# Mutating a nanobody against an alphaproteobacterial carrier domain

The target was a carrier domain-containing protein from Alphaproteobacteria, possibly a single domain of a larger chain. The site comprised a largely hydrophobic helical face and its neighbouring loops, and the binder was a 119-residue nanobody. All structures and binding outcomes here were computed, not measured.

Target sequence: MDPKIADAIAAALSEVTERPVSNVTADMRFDRDFDLDSYMFVQFLLGLEDKVPGLRFDPESIGQAGFNTMGSLADHIAGRVSATGEMADA

Starting nanobody: QVKLQESGGGLVQPGGSLRLSCASSVPLSVLILLGWYRQAPGKQRELVAGIKGREDTDYADSVKGRFTISRDDAKNTVFLQMNSLTTEDTAVYYCNALTSEDGLLYVYWGQGTQVTVSS

Structure prediction before any mutation:
Amino acid sequence: MDPKIADAIAAALSEVTERPVSNVTADMRFDRDFDLDSYMFVQFLLGLEDKVPGLRFDPESIGQAGFNTMGSLADHIAGRVSATGEMADA
Amino acid sequence: QVKLQESGGGLVQPGGSLRLSCASSVPLSVLILLGWYRQAPGKQRELVAGIKGREDTDYADSVKGRFTISRDDAKNTVFLQMNSLTTEDTAVYYCNALTSEDGLLYVYWGQGTQVTVSS
């Protein structure tokens, strides 16, 4: 998992849960390991948009991609930003 | 594939009312969360009102008592009744929905409708 993307995920989780979050792993689930309800999940994605340049979770950007683990989310983000050349250097 | 289309925005005087509509391309029963968010210029998009199921509603503190979220399953439409509007309610309002399939969460947004509260 890309370290810059992992750091952005941890930062967004910390804001939504209002507690420090670090050491996010690919197998972690946002519903099981962080107790995110439906509202918190939306707030988490909005927080990621602020932390990852060029990332937007709108119909054109997200498509039909579904997410259940931090790894699947991180892979989606890496694919998007690699295509734009913004965060791929990390 | 869920498509959401907002309507009902516009210009209104302080103290006035507007009713926003969000038409869904799918039955509302397949959606696990429906809601309205808003974004004022220079601010982050924020929750205004959400509804889970038929009765489980949640509201931002700034809109409690003034705004009401509701749903009409026969029309596949979610509404936001906005009363006692102030200039602080000026924003683009977005419809939002979540689905769950095979343990995967999918998030959908509409394109937004502008609400402007101005004397």

Numbering runs sequentially along each chain, not by an antibody scheme. Initially, the nanobody's CDR1 and CDR2 met target Tyr39, its framework covered Val42 and Leu46, and CDR3 reached Phe41 and the loop around Phe67. Every mutation was in the nanobody, and each candidate was built on and compared with the baseline, the best design so far.

## Asp58 to Arg, Leu98 to Val, Tyr106 to Phe

With these three mutations, the modelled interaction got stronger. In CDR2, Arg58 lay against target Tyr39 as the aspartate had. In CDR3, the shorter Val98 drew back from target Ser38 and Val42, while Phe106 added Gln64 to its contacts with Ala65 and Gly66. Framework Arg45 also gained a salt bridge to target Glu49. Arginine may suit an aromatic neighbour on an acidic target, but no mutation was isolated. The candidate became the baseline.

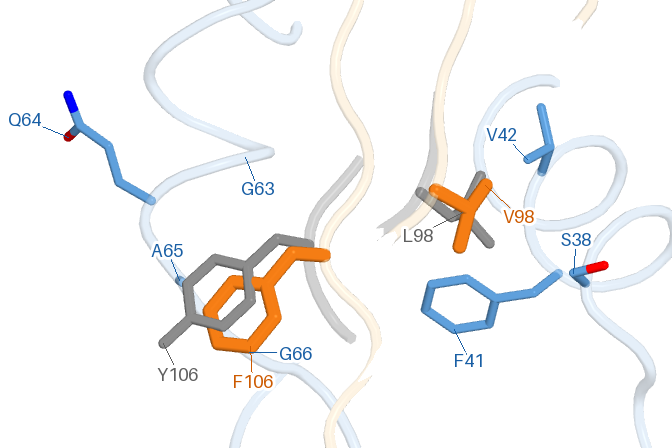
Tyr106 to Phe and Leu98 to Val near target Ser38, Val42 and Gln64 to Gly66, with old side chains gray, new ones orange and target residues blue. In every panel, a dashed line is a polar contact in that particular model; some don't hold up in repeat predictions, and the text doesn't count them.

## Ser100 to Ile, Leu105 to Tyr

This CDR3 pair gave a large predicted gain. Leu105 had touched target Phe41 and shared a backbone hydrogen bond with Phe67. Tyr105 kept both, extended to Phe30, Asp31 and Leu36, and hydrogen-bonded to the Leu36 backbone. Ile100 only grazed target Ser38, where serine had made no steady contact. Tyrosine's ring and polar tip seemed the likelier cause, although the mutations came together. Both were carried forward.

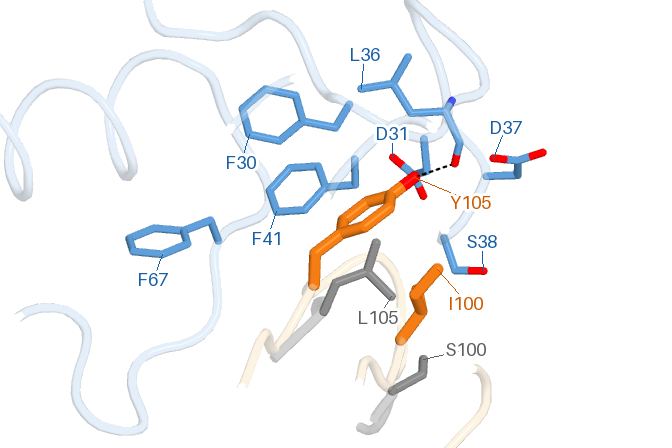
Leu105 to Tyr and Ser100 to Ile, with target Phe30, Asp31, Leu36, Ser38, Phe41 and Phe67.

## Lys52 to Gly, Arg58 to Asp, Ile100 to Leu

These mutations were expected to reduce affinity greatly. Lys52 and Arg58 of CDR2 had both rested on target Tyr39, and CDR3 Ile100 had brushed Ser38. The candidate could not be docked reliably, so its contacts were unknown. Removing two positive charges and adding a negative one may have suited the acidic target poorly. The baseline stayed.

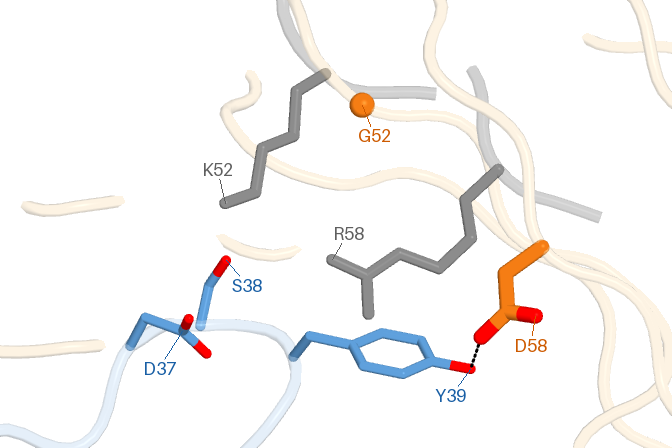
Lys52 to Gly and Arg58 to Asp beside target Asp37, Ser38 and Tyr39.

## Phe106 to Ser

Serine at this CDR3 position left predicted binding about the same. The phenylalanine had covered target Ala65 and Gly66, whereas serine only skimmed Gly66. New contacts elsewhere, including nanobody Val107 with target Val42, may have compensated. The ring appeared dispensable, but the mutation was not adopted.

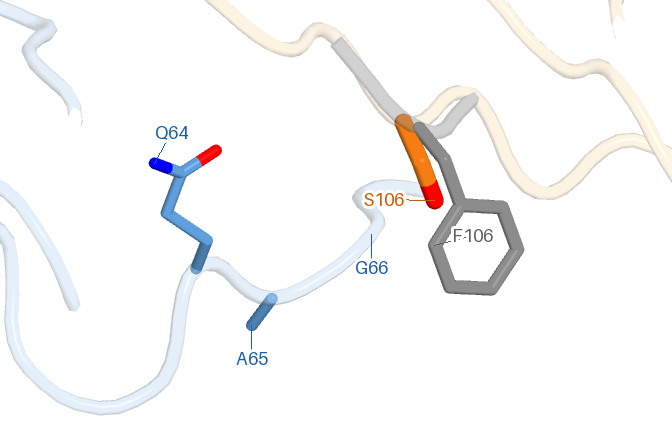
Phe106 to Ser beside target Gln64, Ala65 and Gly66.

## Ile32 to Ser

This CDR1 mutation was superior by the score. Both side chains made only glancing contact with target Ser38, so the contacts did not explain the gain. A small polar residue may simply have suited the interface edge better. Ser32 entered the baseline.

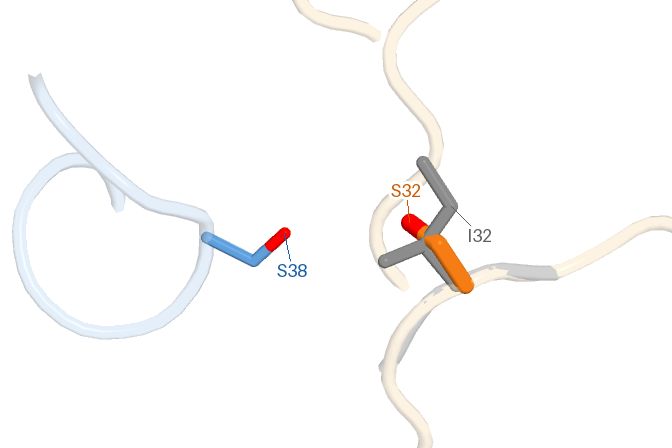
Ile32 to Ser near target Ser38.

## Glu55 to Asn

Removing this CDR2 charge made no appreciable difference to the score. Neither residue touched the target steadily, though framework Trp109 gained contact with target Asp58. Glu55 was retained.

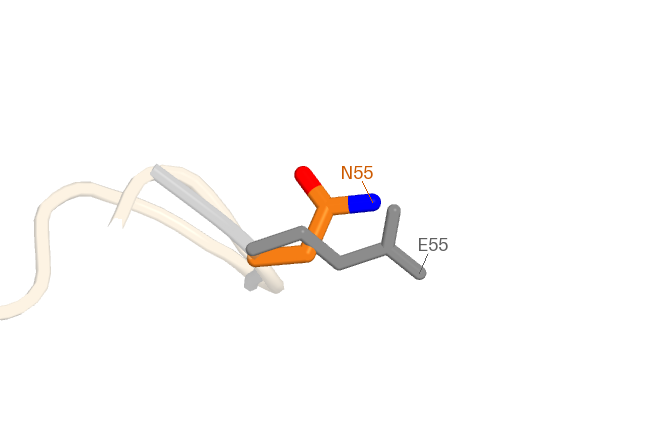
Glu55 to Asn, with no target residue close enough to draw.

## Val30 to Ile

The modelled interaction held steady with isoleucine at this CDR1 position. Like valine, it made no lasting target contact, so its extra carbon apparently had nothing to meet. The baseline was unchanged.

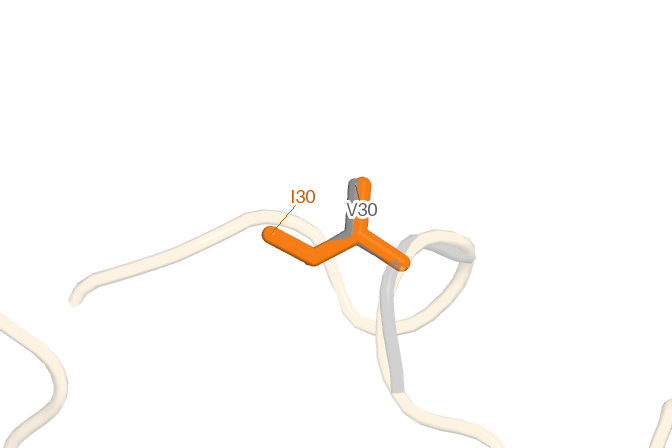
Val30 to Ile, with no target residue within drawing range.

## Tyr105 to Phe, Phe106 to Tyr

Exchanging these CDR3 aromatics brought a large predicted loss. Phe105 still met target Phe30, Asp31, Leu36 and Phe41, but lacked the hydroxyl with which the baseline tyrosine bonded to the backbones of Asp31 and Leu36. Tyr106 touched Ala65 and Gly66 as before. Since position 106 had tolerated serine, the missing hydroxyl at 105 was the more plausible cause. The pair was dropped.

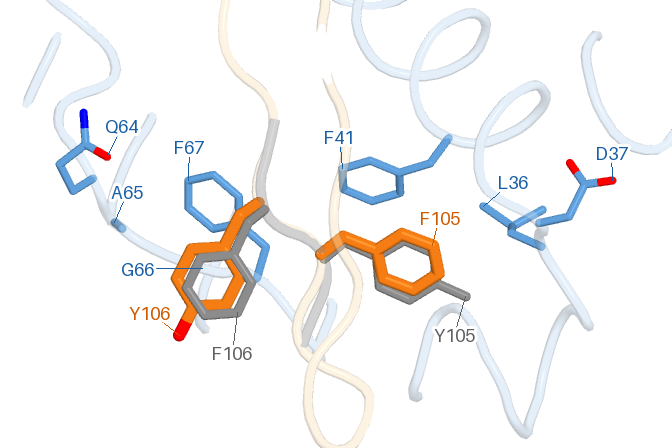
Tyr105 to Phe and Phe106 to Tyr, with target Leu36, Phe41 and Gln64 to Phe67.

## Ile100 to His, Gly103 to Asp, Tyr105 to Val

This CDR3 candidate was far inferior by the score. Asp103 turned glycine's faint contacts into a salt bridge with target Arg29 and a hydrogen bond with Asn68, while His100 stayed marginal near Ser38. Val105, however, kept only target Phe41 and the Phe67 backbone bond. The new polar contacts apparently could not replace tyrosine's reach, and the baseline stood.

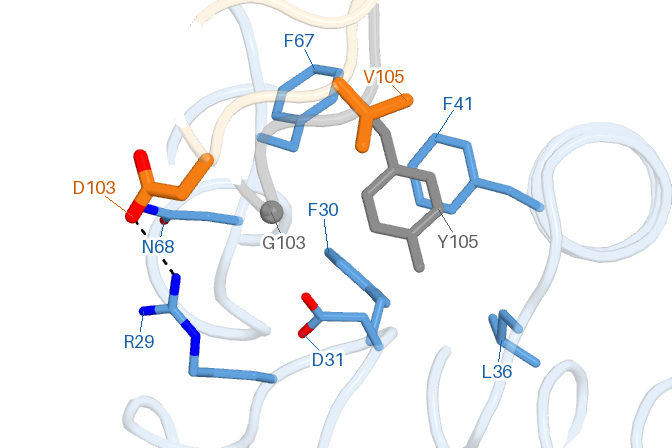
Tyr105 to Val and Gly103 to Asp, with target Arg29, Phe30, Asp31, Leu36, Phe41 and Asn68.

## Ser32 to Asn

Asparagine here was expected to leave affinity essentially unchanged. The light CDR1 contact with target Ser38 disappeared, as did framework Gln44's hydrogen bond to target Asp50, while Ile100 settled against Ser38. Position 32 seemed to accept either small polar residue, and serine was kept.

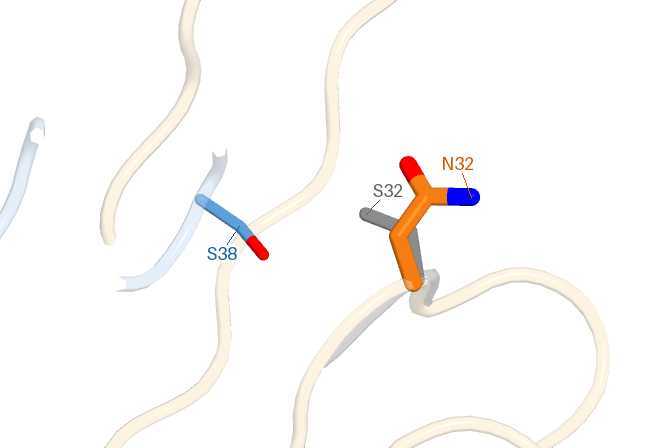
Ser32 to Asn near target Ser38.

## Leu104 to Ala, Tyr105 to Phe, Phe106 to Tyr

The modelled interaction got much weaker with these CDR3 mutations. Ala104 retained target Gly66 and Asn68 but lost leucine's contact with Phe67. Phe105 again lacked the hydroxyl bonds, and Tyr106 kept the same neighbours. The aromatic exchange had already scored far lower without alanine, so the cost of shortening Leu104 remained unclear. Nothing was carried forward.

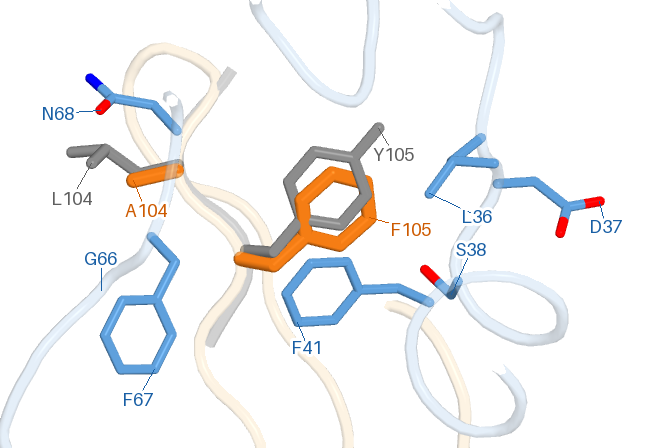
Tyr105 to Phe and Leu104 to Ala, with target Leu36, Phe41, Gly66, Phe67 and Asn68.

## Gly50 to Asn, Ile51 to Pro, Arg58 to Lys

A predicted loss followed these CDR2 mutations. Asn50 lost glycine's backbone hydrogen bond to target Tyr39, and Pro51 lost isoleucine's slight contact with it. Lys58 still touched Tyr39, but nanobody Leu33 and Lys52 no longer did. An added side chain at 50 or a rigid proline at 51 may have disturbed the surface cradling that ring. The candidate was set aside.

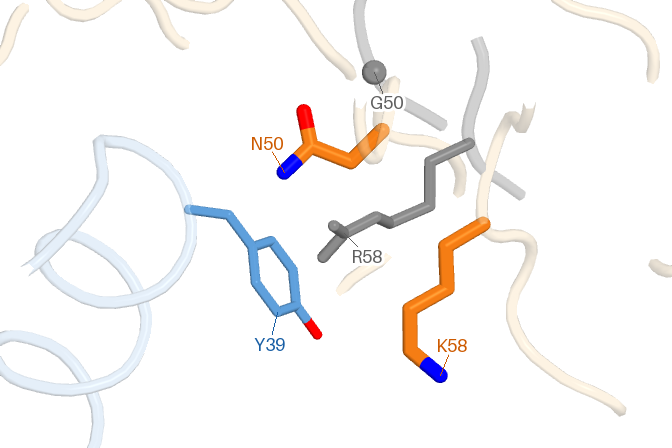
Arg58 to Lys and Gly50 to Asn around target Tyr39.

## Asp102 to Tyr, Gly103 to Val

Together, these CDR3 mutations were expected to reduce affinity. Tyr102 lost aspartate's fleeting contact with target Arg29, while Val103 pressed more closely than glycine against Arg29, Asp31 and Asn68. A hydrophobic, branched residue may have suited those polar neighbours poorly or strained the loop. Neither mutation was kept.

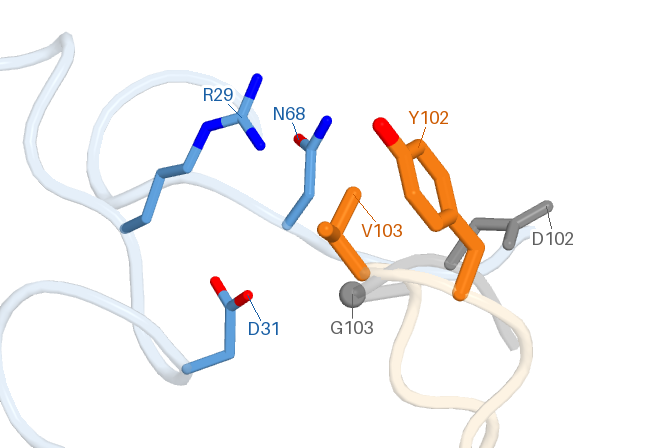
Gly103 to Val and Asp102 to Tyr near target Arg29, Asp31 and Asn68.

## Leu33 to Phe, Lys52 to His, Asn96 to Asp

The predicted loss for this combination was large. In CDR1, Phe33 added target Val42 to leucine's contacts with Ser38 and Tyr39. In CDR2, His52 left target Tyr39 for Asp37 and a hydrogen bond with Ser38. In CDR3, Asp96 sat more firmly against Val42 than asparagine had. Burying a charge beside that hydrophobic residue may have been costly, though the added bulk at 33 was also suspect. The baseline remained.

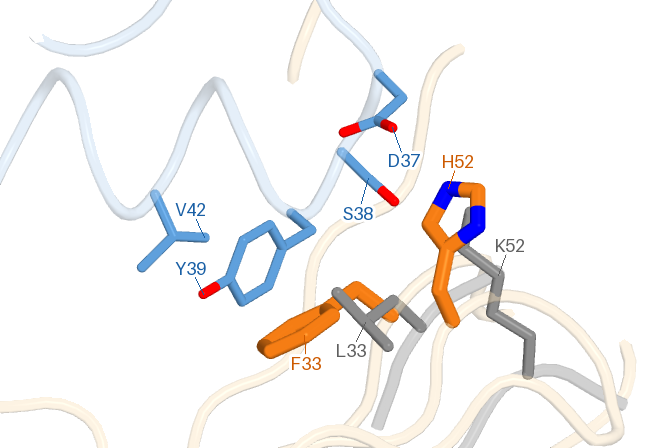
Leu33 to Phe and Lys52 to His, with target Asp37, Ser38, Tyr39 and Val42.

## Val30 to Ile, Lys52 to Asp

By the score, this pair was level with the baseline. CDR1 Ile30 again stayed clear of the target, and Asp52 gave up lysine's contact with target Tyr39. Tolerance of this charge reversal suggested that losing Lys52 did not by itself explain the earlier losses involving it. The pair was not adopted.

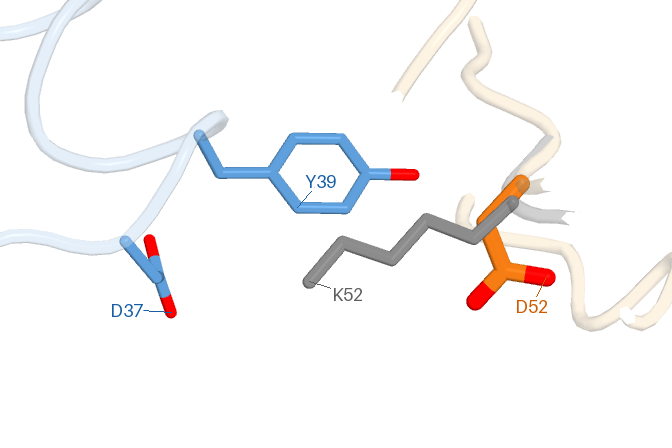
Lys52 to Asp near target Asp37 and Tyr39.

## Gly50 to Pro, Leu104 to Lys, Tyr105 to Asp

These mutations made the modelled interaction far weaker. In CDR2, Pro50 lost the hydrogen bond to target Tyr39. In CDR3, Lys104 preserved leucine's contacts, but Asp105 held only target Phe41 and the Phe67 backbone bond. A short, charged residue probably fitted this aromatic pocket badly, although proline may have contributed. The baseline was retained.

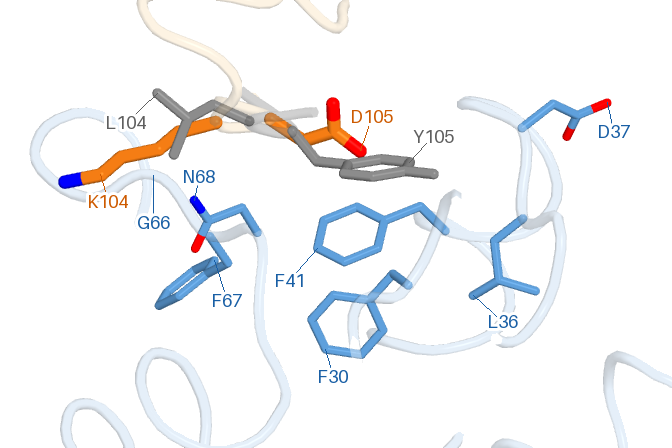
Tyr105 to Asp and Leu104 to Lys, with target Phe30, Leu36, Phe41, Phe67 and Asn68.

## Lys52 to Met, Gly103 to Tyr, Tyr105 to Met

A steep drop in affinity was expected for this candidate. No trustworthy binding arrangement emerged, so new contacts could not be assigned. Lys52 had touched target Tyr39, and Gly103 had lain near Arg29 and Asn68. Crowding at 103 and losing the ring and hydroxyl at 105 were plausible causes within CDR3. All three mutations were discarded.

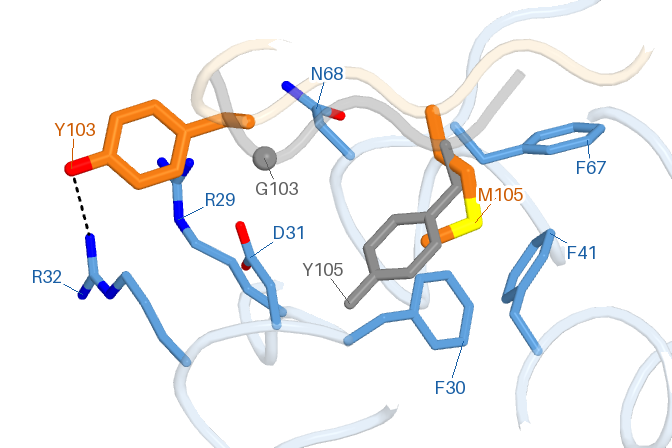
Tyr105 to Met and Gly103 to Tyr, with target Arg29, Phe30, Asp31, Phe41, Phe67 and Asn68.

## Ile100 to Pro, Tyr105 to Pro, Tyr108 to Asp

The score placed this CDR3 candidate far below the baseline. Pro105 kept only target Phe41 and, lacking an amide hydrogen, lost even the backbone bond to Phe67. Pro100 made no steady contact, and Asp108 traded tyrosine's contact with target Gln64 for a faint one with Pro59. The framework's salt bridge to target Glu49 also vanished. The prolines may have reshaped the loop, and the baseline stayed.

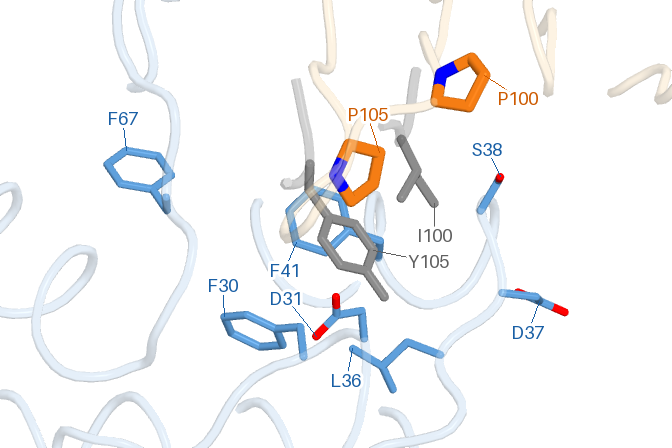
Tyr105 to Pro and Ile100 to Pro, with target Phe30, Asp31, Leu36, Ser38, Phe41 and Phe67.

## The resulting design

The best design carried Ile32 to Ser, Asp58 to Arg, Leu98 to Val, Ser100 to Ile, Leu105 to Tyr and Tyr106 to Phe. It was far superior to the start by the score, with a confidently predicted interface.

Final nanobody: QVKLQESGGGLVQPGGSLRLSCASSVPLSVLSLLGWYRQAPGKQRELVAGIKGREDTRYADSVKGRFTISRDDAKNTVFLQMNSLTTEDTAVYYCNAVTIEDGLYFVYWGQGTQVTVSS

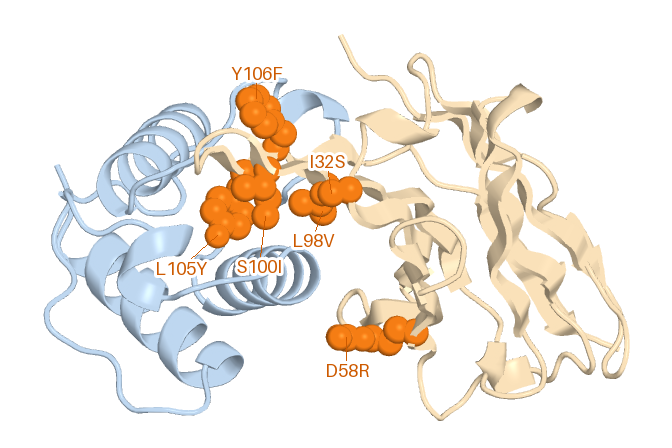
The final complex, with the target pale blue, the nanobody pale orange and side chains differing from the start as orange spheres.

## What this target wants from a binder

The predictions most clearly favored tyrosine at nanobody position 105. Its ring lay among target Phe30, Leu36 and Phe41, its hydroxyl bonded to the Asp31 and Leu36 backbones, and its main chain paired with Phe67. Every candidate replacing it scored far lower, though each carried other mutations.

Around target Tyr39, the models favored keeping Gly50 for its backbone bond, flanked by Leu33, Leu47 and Arg58. Nanobody Tyr37, Val107 and Trp109 supplied hydrophobic cover for the helical face of Phe41, Val42, Leu45 and Leu46, while Leu104 lay against the Phe67 loop. At the polar rim, nanobody Arg45 paired with target Glu49 and Gln44 with Asp50. These contacts were not tested individually.

A small polar residue was favored over isoleucine at nanobody position 32, while positions 30, 52, 55 and 106 tolerated the substitutions seen in the neutral candidates. With the caution due to combined mutations, the predictions argued against side chains at Gly50 or Gly103, prolines in the contacting loops, and a negative charge against target Val42 or in the pocket occupied by Tyr105.